A phenylalanine on a loop of the abasic site processing protein from Bacillota offers a binder an aromatic ring to lie against. Around it are a proline, threonines, and the charged side chains of arginines, lysines and glutamates.

Target sequence: MCGRYGLTVSFKELKERYELLDDEYSFEEKGEIFPTTENIVLLPNRRLHPVKWGFEPSFAKRPLINARAESVLEKKTFKEPFAQKRCIVPATYFFEWQPIEGQKKKDKKKIAVKDVPIFSMAGICERYTDENGDSYLTYAILTTDANDQMRPIHDRMPVILNPEDEKSYLDLETDPEEVQKMLMTTNKELNIQ

Starting minibinder, 93 residues: QESPFFRRLKEYFVAYAKSEGVTIRESEVSPMVMLSHFFGSLNPEDRDMKSYRANVEVFLDFIRRYGAERGEDAEDVEEFAREARAELLELAQ

Structure prediction before any mutation:
């Protein structure tokens, strides 16, 4: 499960990485991004957009910040968002907490992708209406089974897209069942500190 | 409308996060942000209440120290710490 990540890069780096159509974009670099905060994501129009982290369906006591990739087409809350509102969540690293034998406090691990300064987490969006009747957009990060490097830390990890899949993932004309096949656990080497 | 207690709790949480090298705006602090910070993992199956309680106690020690550094009344700061513990423990349920 991904419950914390960071994006510590310039707009110039993002523009080059994703071939953004934005000429300029002002955003705050964040060393730690928390659930329920507003953060930049990449939408299918190749532009950055500020989006709130966490789906807010009326039945949920708390925001839903992740969706399991294996069942995304089976869950009512996620099926339509996955089919019609995919996004890329750019990151420089994510965090997970590893239990320490004999200790109350967990060890906070910062996880990056080796030789990939900006990696793409697969996301989905959904729109809600606030108490004033104003529409706002939210996102959730897709998760998958941990790879061998992550398993000692946690049994889940974010879906990290291969760069060659990023365009197809954002292409809403791509069959959702084919997109789901892209949501495999990454075999890329991780830097864990 | 946010209560004075919750506004004070968020102010102290922001200061605490900053003392750990984490920057977050007071306006961005929500119950979910605090849960995320004190749990680490938000997966219900991975929730470790033992670790959570320990992390909350570290924050309460910060409350006492930071309040003293600001010249706040020691009895008021201790009452606030007690209220903060109760709220953060209830929030985790």
């Amino acid at each position: 499960m991904c419950g914390r990540y960071g994006l510590t890069v310039s707009f110039k780096e993002l523009k080059e990485r994703y071939e953004l159509l934005d000429d300029e974009y002002s955003f705050e670099e964040k060393g730690e991004i928390f659930p329920t905060t507003e953060n930049i994501v990449l939408l299918p129009n190749r532009r950055l957009h500020p989006v709130k982290w966490g789906f807010e369906p009326s039945f949920a006591k708390r925001p839903l910040i992740n969706a399991r990739a294996e069942s995304v087409l089976e869950k009512k809350t996620f099926k339509e968002p996955f089919a019609q509102k995919r996004c890329i969540v750019p990151a420089t690293y994510f965090f997970e907490w590893q239990p320490i034998e004999g200790q109350k406090k967990k060890d906070k691990k910062k996880i990056a992708v080796k030789d990939v300064p900006i990696f793409s987490m697969a996301g989905i969006c959904e729109r809600y209406t606030d108490e004033n009747g104003d529409s706002y957009l939210t996102y959730a990060i897709l998760t998958t089974d941990a790879n061998d490097q992550m398993r000692p830390i946690h049994d889940r990890m974010p879906v990290i897209l291969n760069p060659e899949d990023e365009k197809s993932y954002l292409d809403l004309e791509t069959d959702p069942e084919e997109v789901q096949k892209m949501l495999m656990t990454t075999n890329k080497e991780l830097n864990i500190q | 409308q946010e209560s004075p207690f919750f506004r004070r709790l968020k102010e102290y949480f922001v200061a605490y996060a900053k003392s750990e090298g984490v920057t977050i705006r007071e306006s961005e602090v929500s119950p979910m942000v605090m849960l995320s910070h004190f749990f680490g993992s938000l997966n219900p199956e991975d929730r470790d209440m033992k670790s959570y309680r320990a992390n909350v106690e570290v924050f309460l020690d910060f409350i006492r120290r930071y309040g003293a550094e600001r010249g706040e009344d020691a009895e008021d700061v201790e009452e606030f710490a007690r209220e903060a513990r109760a709220e953060l423990l209830e929030l985790a349920q």

All structures and effects on binding described here come from computation, and none has been measured.

In the starting model, binder Val22, Ile24 and Val33 gather around that ring, target Phe34. On the binder's second helix, Met32 lies against target Pro35, Thr36 and Arg62, while Ser36 hydrogen-bonds to target Arg4. Just before the helix, binder Ser30 hydrogen-bonds to target Thr36. Each candidate carries one or more swaps in the binder and is compared with the parent, the best design so far.

The first candidate, p.Val22Asn/p.Lys50Arg/p.Ala54Ser, is expected to reduce affinity sharply. In the parent, loop residue Val22 rests on target Glu32 and Phe34. On the binder's third helix, Ala54 meets target Lys104, which Lys50 only grazes. The candidate cannot be placed reliably on the target, so its contacts are unknown. A polar amide may suit the ring less well than valine, but the swaps are not tested separately.

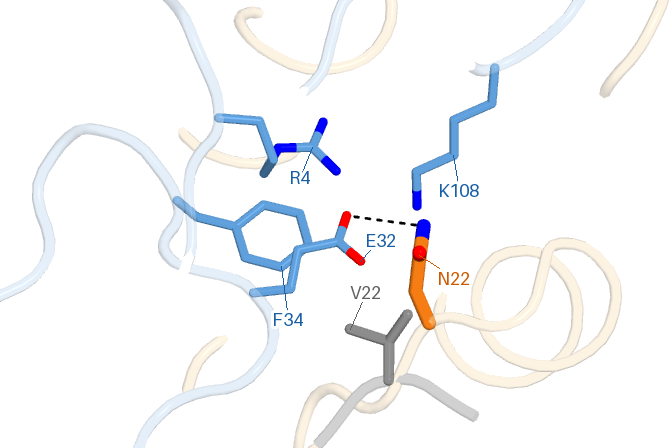
The p.Val22Asn swap, with the old side chain in gray, the new in orange, and target Arg4, Glu32, Phe34 and Lys108 in blue. The close-ups each come from a single predicted structure, whose polar contacts are dashed; a bond that most other predictions lack is treated as absent in the text.

With p.Tyr12Leu, predicted binding is much weaker. Binder Tyr12, in the first helix, has no lasting contact with the target, and the candidate yields no dependable complex. Contacts do not explain the loss, though the tyrosine may support the binder's own fold.

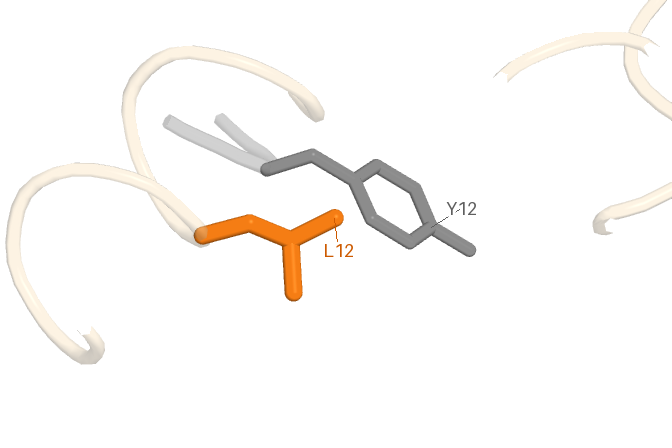
The p.Tyr12Leu swap, with no target residue near enough to draw.

The pair p.Val22His/p.Ala54Glu is predicted to be severely damaging. It replaces the small nonpolar groups that touch target Glu32, Phe34 and Lys104 with larger polar ones. Glutamate could in principle pair with the lysine, but no credible binding arrangement emerges. Binder positions 22 and 54 have again changed together, so either could be the sensitive one.

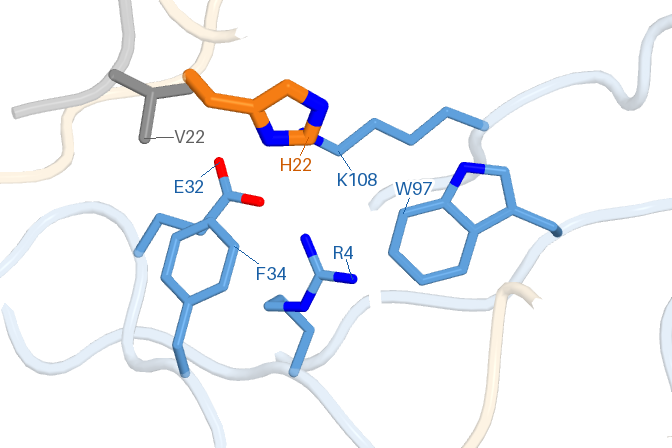
The p.Val22His swap beside target Arg4, Glu32, Phe34, Trp97 and Lys108.

For p.Leu35Gln/p.Asp46Ser, a large reduction in affinity is expected. The parent's Leu35, on the second helix, leans on target Arg62. Its loop residue Asp46 makes a backbone hydrogen bond with target Lys106 and sits near the like-charged target Asp155. Serine might ease that repulsion, while glutamine gives up a nonpolar surface suited to the arginine's hydrocarbon stem. The modelled complex is too uncertain to check either idea.

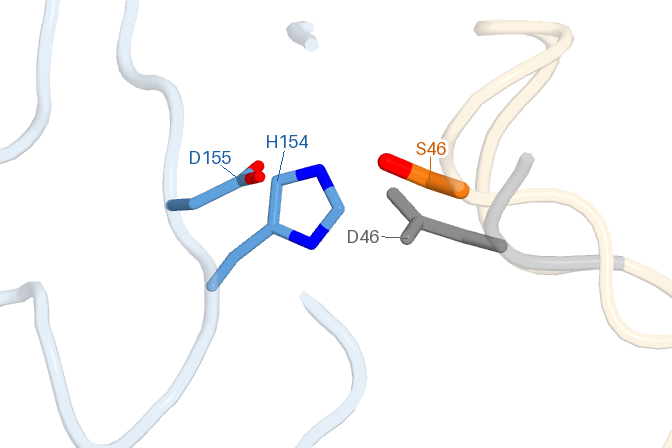
The p.Asp46Ser swap near target His154 and Asp155.

The candidate p.Phe6Tyr/p.Leu42Gly is expected to enhance affinity. Neither ring at binder position 6, in the first helix, makes steady contact with the target. In the binder's loop, Leu42 brushes target Met1, Pro35 and Ile65, whereas Gly42 lightly touches target Gly3, Arg4, Pro35, Ile65 and Trp97. Glycine allows backbone shapes closed to other residues and may help the loop settle, although such faint contacts cannot assign the credit. Both swaps pass into the new parent.

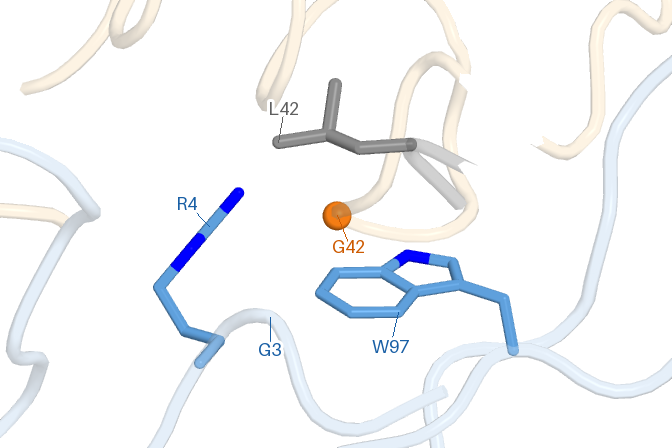
The p.Leu42Gly swap, with the old binder overlaid on the new pose, near target Gly3, Arg4 and Trp97.

On its own, p.His37Phe is predicted to be advantageous. Histidine at this second-helix position only skims target Arg4 and Phe34, but phenylalanine packs against target Phe34. The likely reason is that a nonpolar ring extends the hydrophobic cluster that binder Val22, Ile24 and Val33 already form there. This candidate becomes the parent.

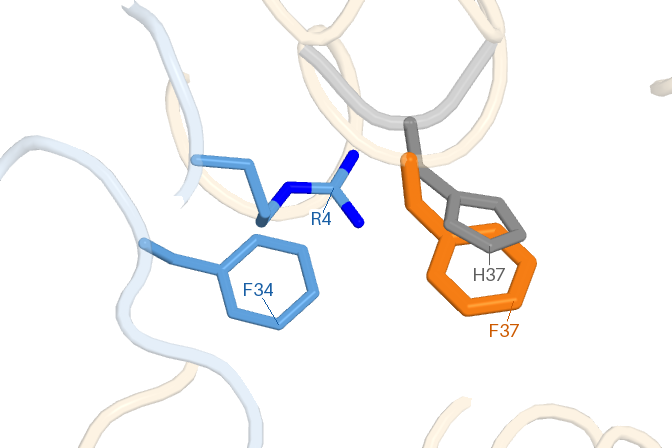
The p.His37Phe swap with target Arg4 and Phe34.

Predicted binding for p.Arg47Glu is weaker. The parent's loop holds Arg47 close to target Arg62, so reversing the charge looks attractive on paper. Yet the glutamate forms a backbone hydrogen bond with that arginine and no salt bridge. The binder shifts, and its Leu91 gains packing on target Arg62, while Ser30, Met32 and Leu35 lose their respective contacts with target Thr36, Pro35 and Arg62. Those losses appear to outweigh any relief from repulsion.

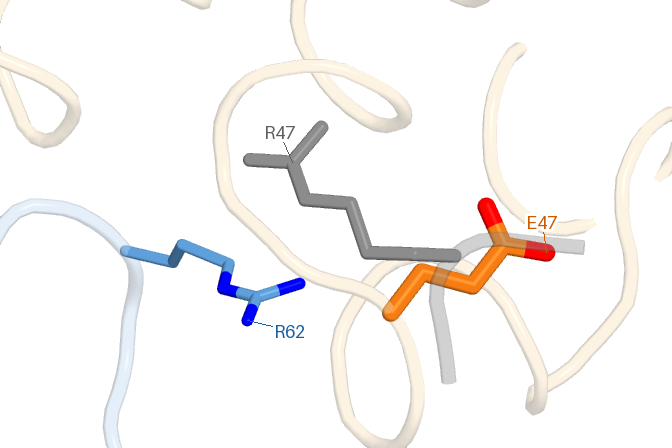
The p.Arg47Glu swap next to target Arg62.

Combining p.Leu35Tyr/p.Ser36Asn on the second helix is expected to reduce affinity. Tyrosine still lies against target Arg62. Asparagine keeps the backbone bond to target Arg4 and the contact with target Pro35, but lacks serine's side-chain bond to Arg4 and its contact with target Phe34. Although binder Arg25 gains packing on target Glu28, binder Ser30, Met32 and Asp48 lose contacts with target Thr36, Pro35 and Lys106, respectively. The added bulk may keep the helix from seating closely.

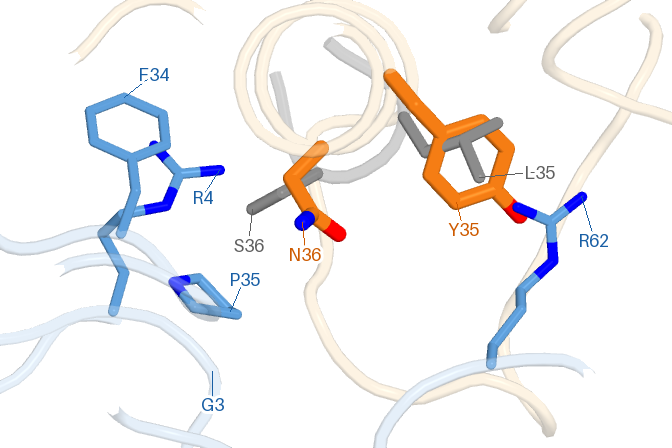
The p.Leu35Tyr/p.Ser36Asn swaps among target Gly3, Arg4, Phe34, Pro35 and Arg62.

The single swap p.Met32Phe is predicted to be damaging. The ring retains methionine's contacts with target Pro35, Thr36 and Arg62 and also reaches Pro63 and Ile65. One helical turn away, however, binder Ser36 loses its side-chain hydrogen bond to target Arg4. Flexible methionine may fit this surface with less disturbance than a rigid ring, so touching more of the target need not help.

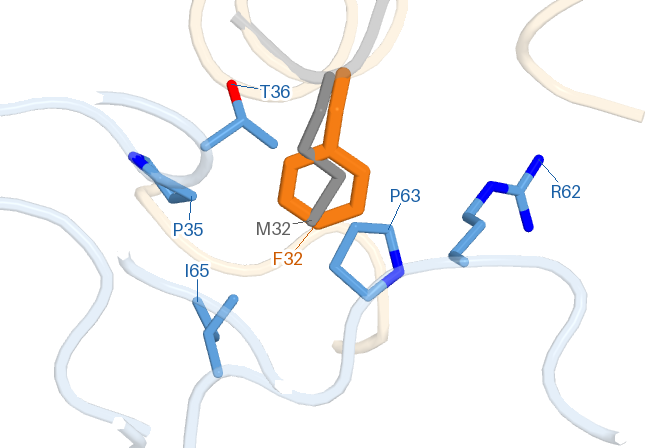
The p.Met32Phe swap against target Pro35, Thr36, Arg62, Pro63 and Ile65.

With p.Ser36Ala/p.Ser41Asp, predicted binding is weaker than the parent's. Binder loop residue Ser41 has only glancing contact with target Glu96, Trp97 and Lys106, whereas aspartate packs on that lysine and forms a salt bridge. Alanine at binder position 36 keeps just the backbone bond to target Arg4. The binder moves, again losing the contacts of Ser30, Met32 and Leu35 with target Thr36, Pro35 and Arg62. A new ion pair evidently fails to compensate.

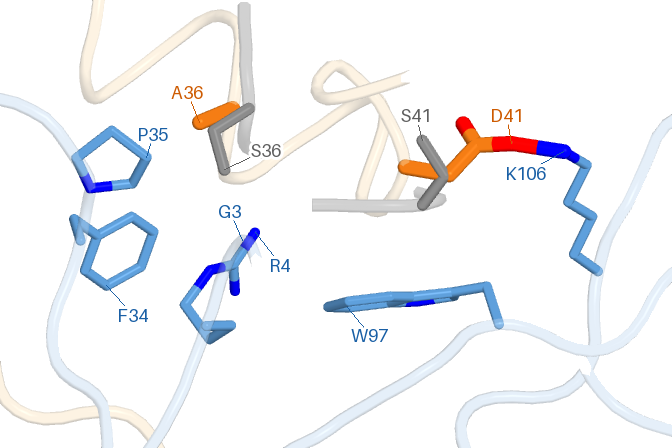
The p.Ser36Ala/p.Ser41Asp swaps with target Gly3, Arg4, Phe34, Pro35, Trp97 and Lys106.

The swaps p.Glu28Ser/p.Met32Ser are expected to reduce affinity greatly. In the parent, loop residue Glu28 forms a salt bridge with target Lys30 and touches target Thr37, while Met32 spans target Pro35, Thr36 and Arg62. No trustworthy placement is found for the candidate. Serine has neither glutamate's charge nor methionine's nonpolar reach, so both changes could contribute.

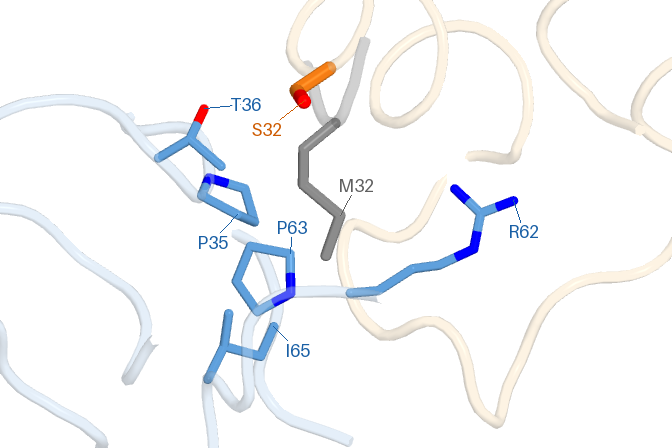
The p.Met32Ser swap facing target Pro35, Thr36, Arg62, Pro63 and Ile65.

In the binder's loops, p.Ile24Asn/p.Glu45Asp/p.Asp46Ser is predicted to be highly damaging. Binder Asn24 still meets target Phe34, but presents an amide where isoleucine offers hydrocarbon. Binder Asp45 reaches target Arg62, whereas Glu45 has no regular partner, and position 46 trades a faint contact with target His154 for one with Arg62. Binder Arg25 and Pro44 gain contacts, but the side-chain bonds of Ser30 and Ser36 to target Thr36 and Arg4 disappear, as does Met32's contact with target Pro35. Poorer cover for the ring and a loosened helix are plausible causes.

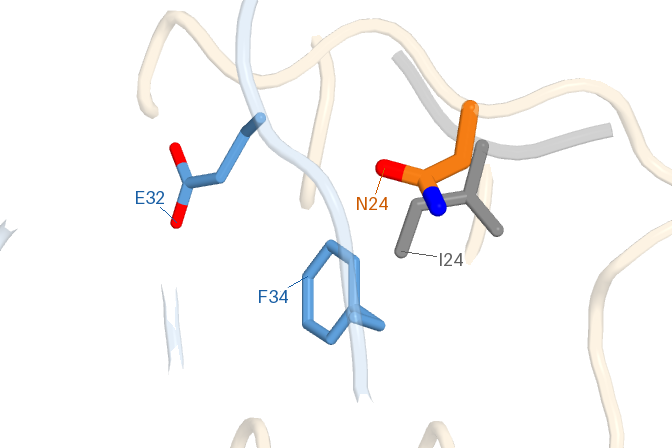
The p.Ile24Asn swap beside target Glu32 and Phe34.

For p.Gly40Lys/p.Asn43Tyr/p.Asp48Gln, predicted binding is far weaker. All three lie in the loop after the binder's second helix. Where Asn43 touches only target Met1, tyrosine also reaches target Pro35, Arg62, Pro63 and Ile65 and hydrogen-bonds to the Pro63 backbone. However, binder Lys40 lacks glycine's backbone bond to target Trp97, and Gln48 gives up aspartate's packing and salt bridge with target Lys106. The binder shifts, gaining contacts through Arg25, Glu45 and Leu91 but losing others at Ser30, Met32 and Leu35. The bulkier loop may attach at the helix's expense.

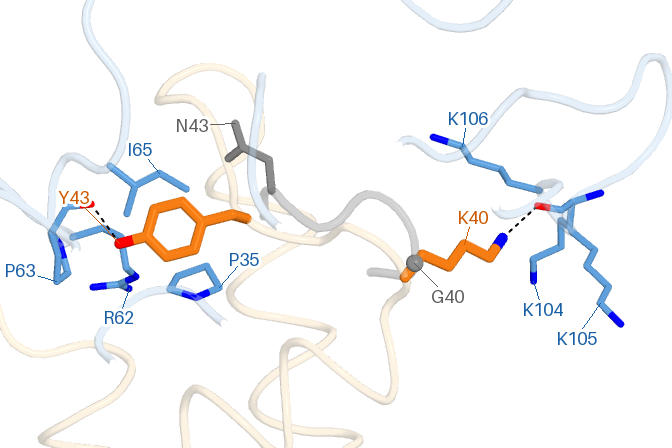
The p.Gly40Lys/p.Asn43Tyr swaps with target Pro35, Arg62, Pro63, Ile65, Lys104, Lys105 and Lys106.

Introducing p.Ser36Asp/p.Asn43Met is expected to reduce affinity steeply. The parent's Ser36 bonds to target Arg4 and fits against target Phe34 and Pro35, while its Asn43 touches target Met1. Aspartate might seem a natural partner for the arginine, but the candidate has no convincing bound structure. A charge beside those nonpolar rings could be costly, though the methionine may share responsibility.

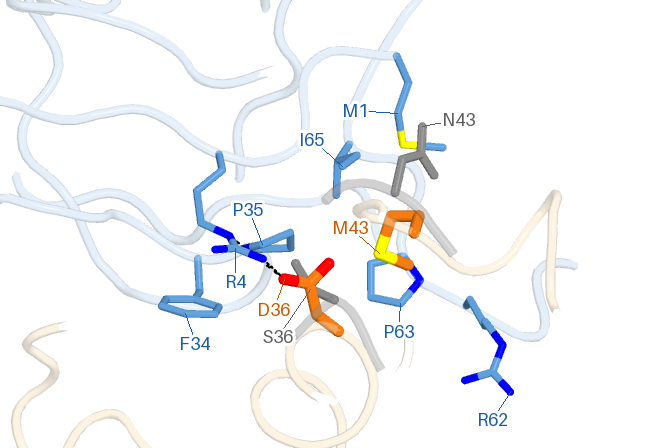
The p.Ser36Asp/p.Asn43Met swaps among target Met1, Arg4, Phe34, Pro35, Arg62, Pro63 and Ile65.

With p.Arg47Phe/p.Asn55Ser/p.Glu57Asp, predicted binding is stronger. Binder Phe47 scarcely meets target Arg62, but the positive charge beside that arginine is gone. On the binder's third helix, position 55 loses a passing contact with target Lys105, and position 57 has no steady partner before or after. Binder Ala92 gains a backbone hydrogen bond to target Arg62, while Asp48 loses its packing and salt bridge with target Lys106. Since glutamate at position 47 fares poorly, removing the positive charge is not sufficient: a neutral residue may suit better, or the helix swaps may contribute. All three are kept.

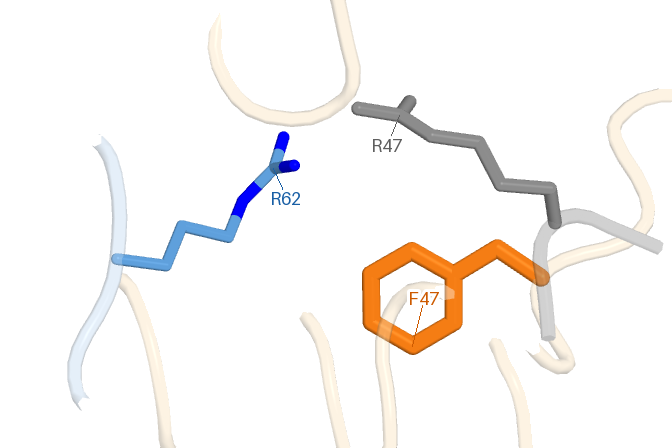
The p.Arg47Phe swap next to target Arg62.

The best design overall carries p.Phe6Tyr/p.His37Phe/p.Leu42Gly/p.Arg47Phe/p.Asn55Ser/p.Glu57Asp. Its predicted binding is much stronger than that of the starting design, and its interface is modelled with confidence.

Final sequence: QESPFYRRLKEYFVAYAKSEGVTIRESEVSPMVMLSFFFGSGNPEDFDMKSYRASVDVFLDFIRRYGAERGEDAEDVEEFAREARAELLELAQ

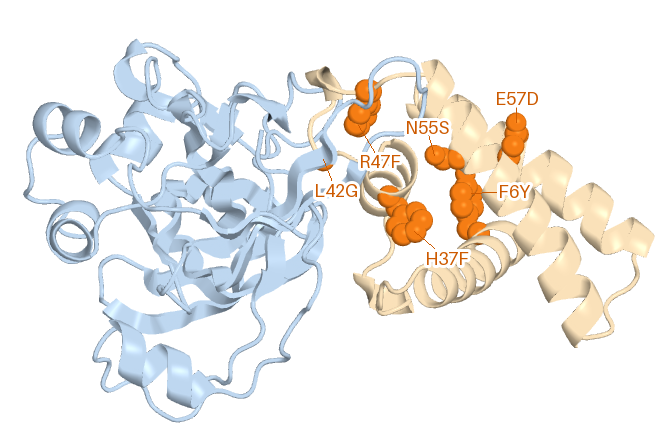
The whole final complex, with the target in pale blue, the binder in pale orange, and side chains that differ from the start as orange spheres.

The predictions favor a binder that surrounds target Phe34 with nonpolar side chains: Val22, Ile24, Val33 and Phe37, the last being the only gain traced to a single swap. Along the binder's second helix, they favor flexible, hydrophobic Met32 and aliphatic Leu35 against target Arg62, with small, uncharged Ser36 at target Arg4, although only the serine's backbone bond persists in the final model. In the preceding loop, binder Arg25 and Glu28 supply opposite charges for target Glu28 and Lys30, and Ser30 supplies a hydroxyl for target Thr36.

Beyond the helix, the favored binder has glycines at positions 40 and 42 and a neutral residue at 47, preferences that rest on combined swaps. Its Asp46 hydrogen-bonds to target His154, its C-terminal residues make backbone bonds with target Lys61 and Arg62, and it keeps Tyr12 despite that residue's lack of steady contact. The predictions caution against polar replacements in the cluster around target Phe34, a rigid ring at binder position 32, glutamate at 47, and new contacts won at the cost of those made by Ser30 and the second helix.